Engineer: The site on this archaeal tRNA-specific adenosine deaminase is largely helical and crowded with charged side chains, with a few greasy ones among them. How does a 66-residue minibinder cover the greasy parts without leaving charges stranded?

The target sequence is MEKKFMRLAIDEALFGVRHKHGAPFGAVIAKNGKVIASEHNHVLKNNDPTAHAEIVVIRKAAKKLGTIDLSDCEIYSNCEPCPMCFSAIHWAKIKKIYFGAKIADAKKLGFGELEISNSKMKSLGKSKVKVVPGVMRKECLKPFKEFAKSGLDFY

The starting binder is MSEEEEYLEAFLDLRVSEAVDNPDLSEEGLKALREELKLRAENLGVDVDEFVDRGMERFIEKVRRR

Structure prediction before any mutation:
């Protein structure tokens, strides 16, 4: 687990909020201690309700590596992936998820969350992905606080 | 190199690598890259001119090798 990769995910989330690209979410895919791709939510920027940070970064990493198989990769997200993004992580065969903020934290900002935790998705779906919660939680909440202060309406 | 300097260098390398993957050498493209680097430097709280100048120099150098 590399704290600098979560820092990068947080910086992506802040950037996206400050430039009105979307909701306060950032994600990083790393392989063998190196960053492959970093991205943030592009829902507003792309007019794409599925352009979550995890979706965008998976697509970018797969294209960069030239493969659909990301089994050597880990994903860092400032927030627990929603069920859509967890499923995408599973399909990509990503071996580990690190996150700090939870789906419940995002719900408090007014997002219409599909309230199924990663642990429940993993157990019911029998996914082999490792889920590591609570990573840099205070820092991962920083983009949420900035978003709330902005007074911006989100999608 | 400190941990902070290593992070900032890796961050800059990542941004430049992404620009090199789909380069735009037109006046508009170079202006857009400078603006993105400026916004990223501001978001990081670093010296904007120094960060942007290093990024642009590195981008041009890498594109010339292609």

Analyst: We can see what each trial suggests. Every structure and change in binding here is computed, and none is measured.

Engineer: The first trial alters the binder's first helix: proline in place of Tyr7, and histidine in place of both Leu14 and Arg15. Tyr7 lies against the target's Arg7 and Leu8 and hydrogen-bonds to Asp11. Leu14 meets target Val35, while Arg15 pairs with target Glu12 and hydrogen-bonds to Ser38. Tell me plainly, does this help or harm binding?

Analyst: It harms predicted binding badly, and no reliable arrangement emerges. Proline may disrupt the helix, and histidine is a poor mimic of leucine or arginine, but the three effects cannot be separated.

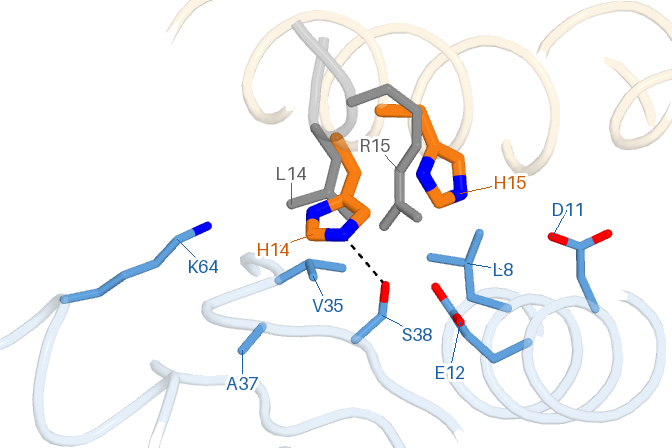
Histidine in place of binder Leu14 and Arg15, near target Glu12, Val35 and Ser38, with old side chains gray, new ones orange and target residues blue. The close-ups each come from a single predicted structure, whose polar contacts are dashed; the description keeps to bonds found in a majority of the models.

Engineer: Next comes leucine in place of Tyr7, with methionine in place of Leu44, a second-helix residue that grazes target Asp11. Is this variant predicted to bind more strongly?

Analyst: No, it appears to bind more weakly, and its placement is uncertain. Leucine cannot supply tyrosine's hydrogen bond to target Asp11, which may matter, though methionine could contribute too.

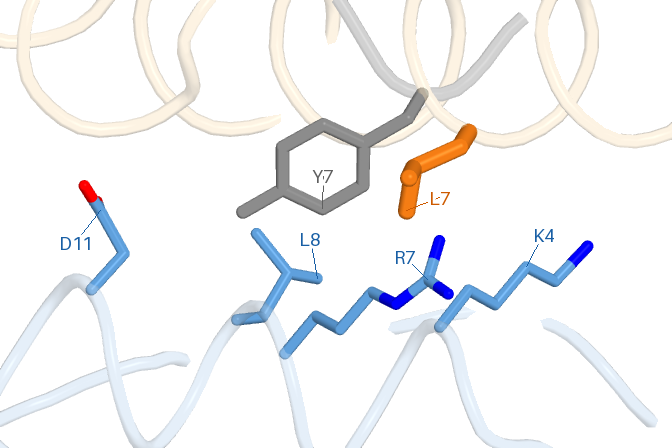
Leucine in place of binder Tyr7, near target Arg7, Leu8 and Asp11.

Engineer: Take aspartate in place of Glu4, which forms a salt bridge from the first helix to target Arg7. Summarise the consequence.

Analyst: Reduced binding is predicted. The bridge survives and binder Leu14 gains contact with target Leu8, so the contacts do not explain the decline. Aspartate's lower helix propensity is one possibility.

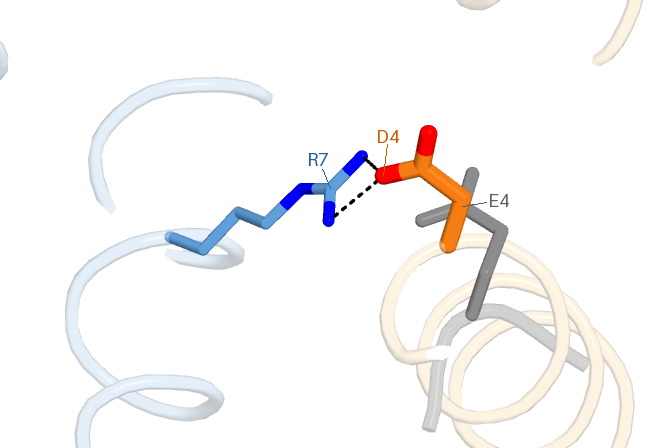
Aspartate in place of binder Glu4, beside target Arg7.

Engineer: Following phenylalanine in place of Tyr7 and tyrosine in place of Arg15, the partners of target Asp11 and Glu12, how does the binder compare with the current lead?

Analyst: It is modelled to bind far worse, without a dependable fit. Removing both a hydroxyl and a positive charge probably leaves those two acids poorly satisfied.

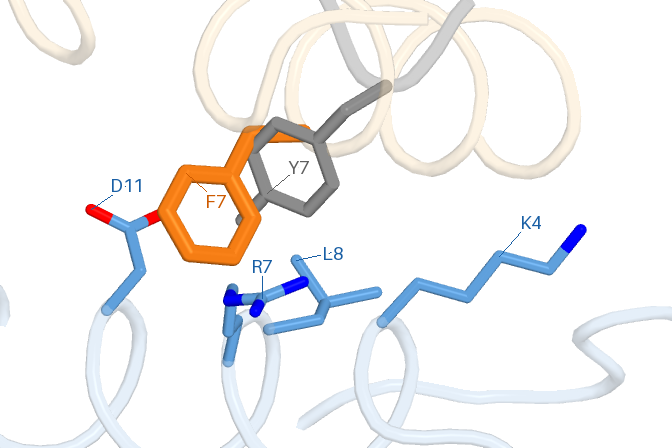
Phenylalanine in place of binder Tyr7, near target Arg7, Leu8 and Asp11.

Engineer: On the second helix, Leu39 rests against the target's Phe15 and His19, while Arg40 touches Phe15 and bridges to Glu12. How do threonine in place of Leu39 and valine in place of Arg40 look?

Analyst: Poor: predicted binding deteriorates sharply, and the complex is ill-defined. Both replacements are short and beta-branched, so they may lose reach and weaken the helix.

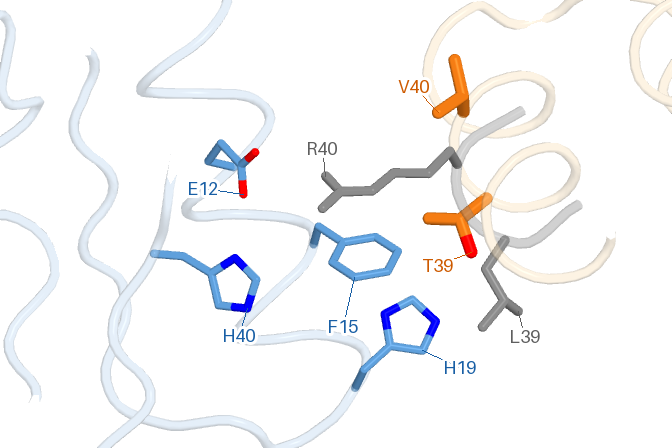
Threonine in place of binder Leu39 and valine in place of Arg40, near target Glu12, Phe15 and His19.

Engineer: Now take phenylalanine in place of Tyr7, glutamine in place of Glu18 and arginine in place of Asp21, all on the first helix. Besides Tyr7's link to target Asp11, Glu18 pairs with target Lys60, and Asp21 brushes target Lys64. Help or harm?

Analyst: Severe harm is predicted, with no trustworthy placement. Removing two acids and adding a base near lysines seems unfavorable, but the missing hydroxyl is also a suspect.

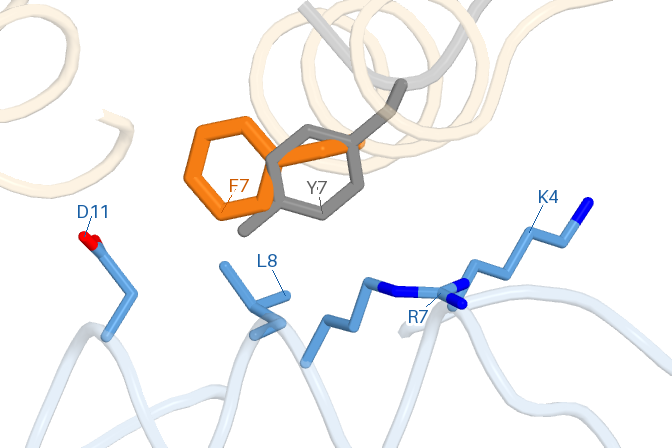
Phenylalanine in place of binder Tyr7, alongside target Lys4, Arg7, Leu8 and Asp11.

Engineer: With only lysine in place of Arg40, the residue meeting target Glu12 and Phe15, is stronger binding expected?

Analyst: No, it appears much weaker, and no convincing complex forms. The charge is retained, so arginine's reach or its flat guanidinium group probably matters in this arrangement.

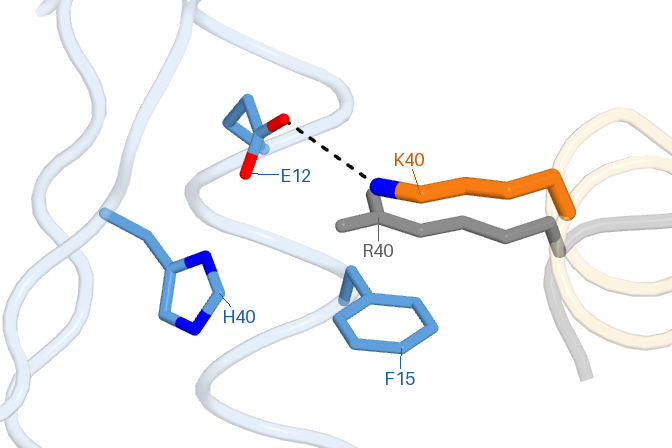
Lysine in place of binder Arg40, near target Glu12, Phe15 and His40.

Engineer: Summarise the effect of tyrosine in place of Leu39, which lies against target Phe15 and His19.

Analyst: Enhanced binding is predicted, making this the current lead. The binder shifts, and Tyr39 nestles against the target's Leu14, Phe15 and Arg18, hydrogen-bonding to the backbone of Asp11 and Phe15. The broad ring probably covers this patch better.

Binder Glu3 now bridges to target Lys3 and binder Ala10 meets target Lys4, although binder Glu6 approaches the like-charged Glu2. Binder Glu4 loses its salt bridge, and Arg15 loses both its bridge and its hydrogen bond.

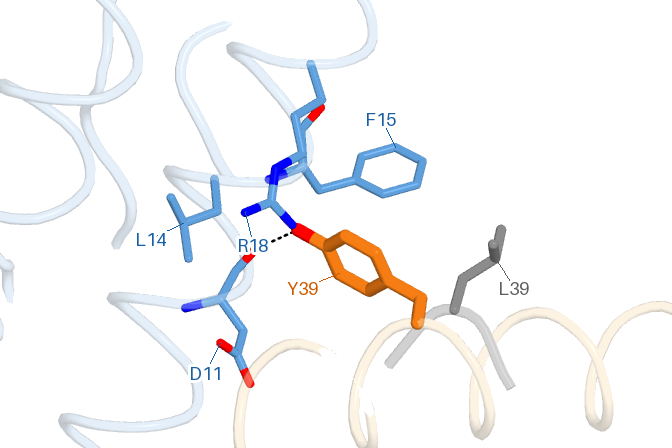
Tyrosine in place of binder Leu39, among target Asp11, Leu14, Phe15 and Arg18.

Engineer: Following isoleucine in place of Val63, a third-helix residue with no lasting target contact, how does the binder compare?

Analyst: It is predicted to bind far worse than the current lead, with no settled position. The contacts offer no explanation, though extra bulk might disturb the binder's own fold.

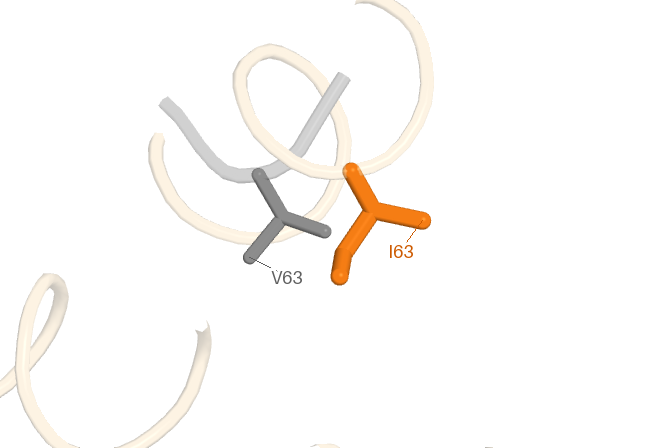
Isoleucine in place of binder Val63, with no target residue close enough to draw.

Engineer: Consider glutamine in place of both Glu3 and Glu6, serine in place of Ala10, and aspartate in place of Tyr39. Glu3 pairs with target Lys3, Glu6 sits near target Glu2, and both Glu6 and Ala10 touch target Lys4. Tyr39 covers the patch around target Phe15. How does that look?

Analyst: Poor, with a steep predicted decline and no reliable fit. A small acid seems ill-suited to a greasy patch near target Asp11, but losing Glu3's charge could also contribute.

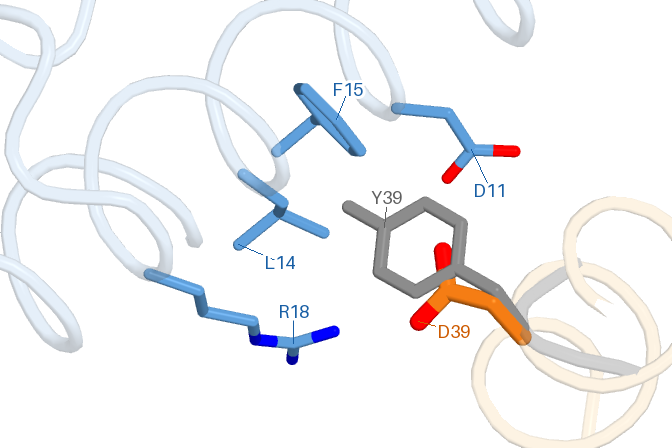
Aspartate in place of binder Tyr39, near target Asp11, Leu14, Phe15 and Arg18.

Engineer: The binder's terminal residue has no persistent target contact. Does glutamine in place of Arg66 help or harm?

Analyst: It greatly harms predicted binding, leaving the placement uncertain. Nothing at the interface accounts for that.

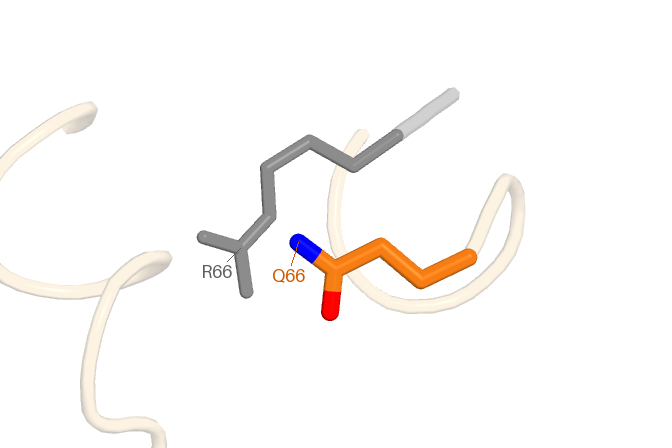
Glutamine in place of binder Arg66, with no target residue close enough to draw.

Engineer: Next are glutamate in place of both Pro23 and Arg65, glutamine in place of Arg66, and phenylalanine in place of Tyr39. Pro23 is in a loop and Arg65 on the third helix. Only Tyr39 steadily touches the target, around Phe15. Is stronger binding predicted?

Analyst: Yes, it appears to bind more strongly, and all four substitutions enter the current lead. Phe39 keeps the contacts with target Leu14, Phe15 and Arg18 without the backbone hydrogen bonds, suggesting the ring matters more than the hydroxyl. The other three still make no steady contact.

Binder Asn43 loses its bond to target Arg18, and binder Glu36 nears the like-charged Glu12, so the contacts do not explain the gain. A more negative binder might suit this basic site. Gln66 fared badly alone, so its effect seems to depend on context.

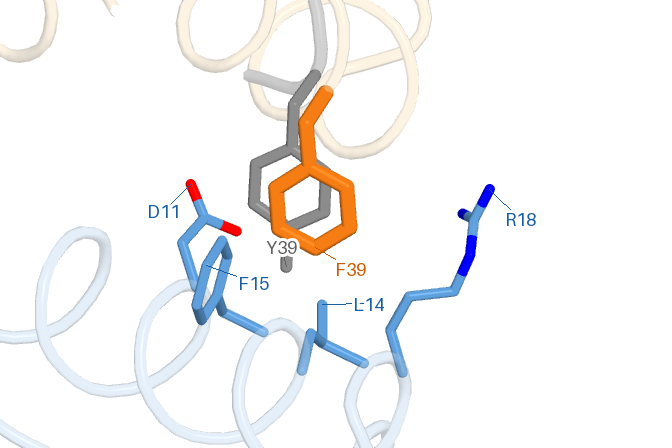
Phenylalanine in place of binder Tyr39, near target Asp11, Leu14, Phe15 and Arg18.

Engineer: Take tyrosine in place of Phe11, glutamine in place of Asp13, methionine in place of Glu18 and valine in place of Phe39. The old residues respectively contact the target's Leu8, skim Val35, pair with Lys60 and cover the Phe15 patch. Summarise the consequence.

Analyst: Greatly reduced binding is predicted, with no credible arrangement. Losing a salt bridge and an aromatic ring, while adding a hydroxyl beside a leucine, gives several possible causes.

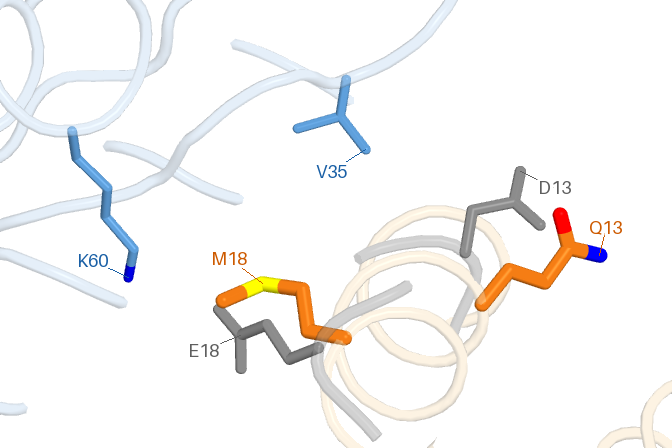
Methionine in place of binder Glu18 and glutamine in place of Asp13, near target Val35 and Lys60.

Engineer: Now take glutamine in place of Glu6, phenylalanine in place of Leu14, histidine in place of Arg15 and aspartate in place of Ser17. In that order, the old residues sit near the target's Glu2, contact Val35 and Ala37, graze Glu12 and hydrogen-bond to Lys64. How does this compare with the current lead?

Analyst: It is expected to bind far worse, and its position is unresolved. Phenylalanine may crowd the target's strand and aspartate may weaken the helix, but neither is tested alone.

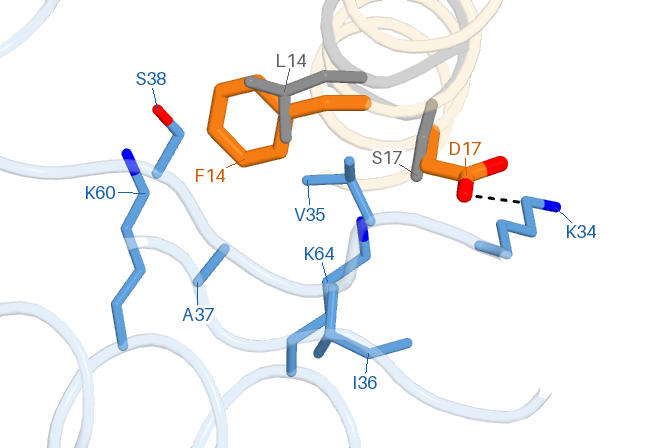
Phenylalanine in place of binder Leu14 and aspartate in place of Ser17, near target Val35, Ala37 and Lys64.

Engineer: How do methionine in place of Arg15 and tyrosine in place of Phe39 look? Arg15 only skims target Glu12, while Phe39 meets target Leu14, Phe15 and Arg18.

Analyst: Promising: predicted binding improves, and this becomes the current lead. Met15 has no steady contact, and Tyr39 leans on target Arg18. Binder Glu36 moves away from target Glu12 to touch Phe15 and pair with Arg18, and binder Leu14 reaches target Leu8. Those gains may outweigh binder Arg40's lost bridges to target Asp11 and Glu12, though neither substitution can take sole credit.

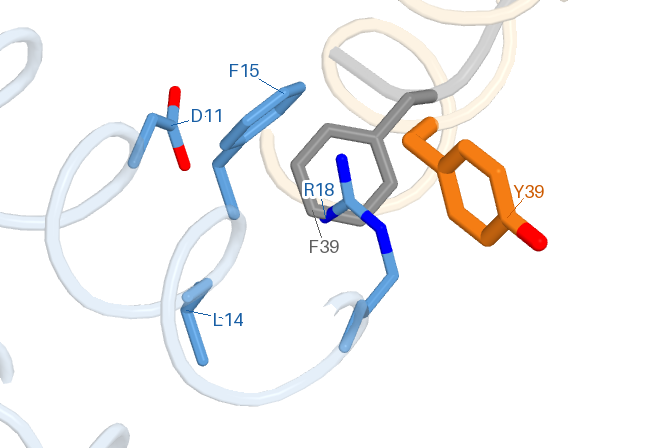
Tyrosine in place of binder Phe39, near target Asp11, Leu14, Phe15 and Arg18.

Engineer: On the second helix, take lysine in place of Glu42, serine in place of Asn43 and glutamine in place of Leu44. Glu42 has no steady contact, Asn43 hydrogen-bonds to target Asp11 and Lys142, and Leu44 brushes target Arg7. Does this help or harm?

Analyst: It helps, by prediction, and all three are kept. Ser43 and Gln44 both hydrogen-bond to target Asp11, binder Arg40 regains its bridge to target Glu12, and Lys42 makes no lasting contact. Surrounding the aspartate with donors plausibly helps, although the substitutions are not separated.

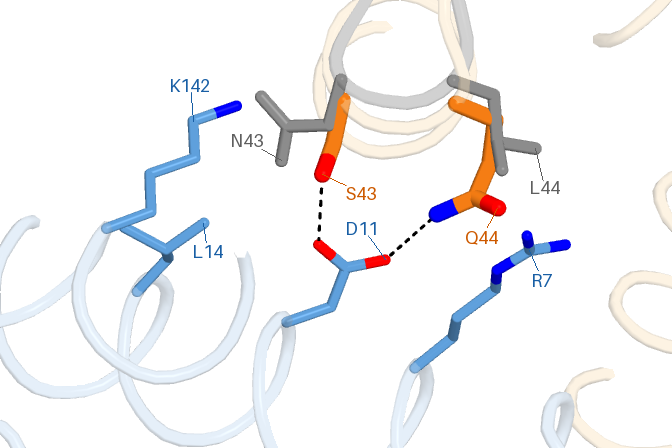
Serine in place of binder Asn43 and glutamine in place of Leu44, near target Arg7, Asp11 and Lys142.

Engineer: Which design comes out best overall?

Analyst: That last one, predicted to bind far better than the start and with a confidently modelled interface. It carries Met15, Glu23, Tyr39, Lys42, Ser43, Gln44, Glu65 and Gln66.

Its sequence is MSEEEEYLEAFLDLMVSEAVDNEDLSEEGLKALREELKYRAKSQGVDVDEFVDRGMERFIEKVREQ

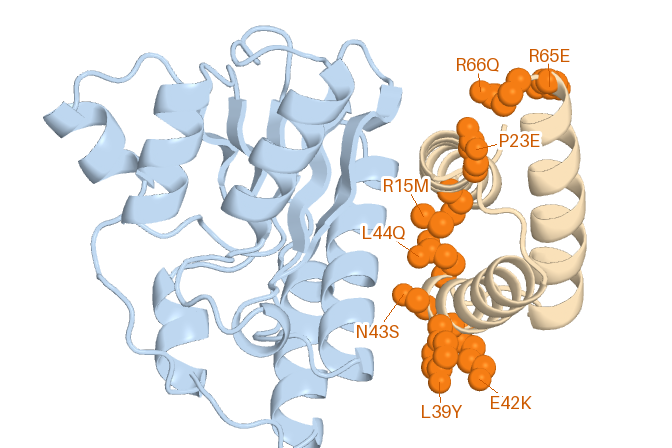
The final complex, with the target pale blue, the binder pale orange and side chains that differ from the start shown as orange spheres.

Engineer: What does this target want from a binder?

Analyst: The predictions favor a greasy center with matched polar partners around it. Binder Tyr7, Phe11 and Leu14 cover target Leu8, with Leu14 extending to the strand at Val35 and Ala37. Binder Tyr7, Ser43 and Gln44 offer hydrogen bonds to target Asp11. Position 39 favors an aromatic ring near target Arg18, and position 40 favors arginine facing target Glu12.

Acids answer the target's bases: binder Glu3 meets Lys3 and Arg7, Glu36 meets Arg18, and Glu18 meets Lys60 and Lys64, the latter also bonding to binder Ser17.

The predictions discourage small residues at position 39, replacing Tyr7 or Leu14, and removing Glu18's charge, though that evidence comes from combined substitutions. They also argue against assuming a conservative change is safe, since aspartate at 4, lysine at 40 and isoleucine at 63 each weaken modelled binding on their own.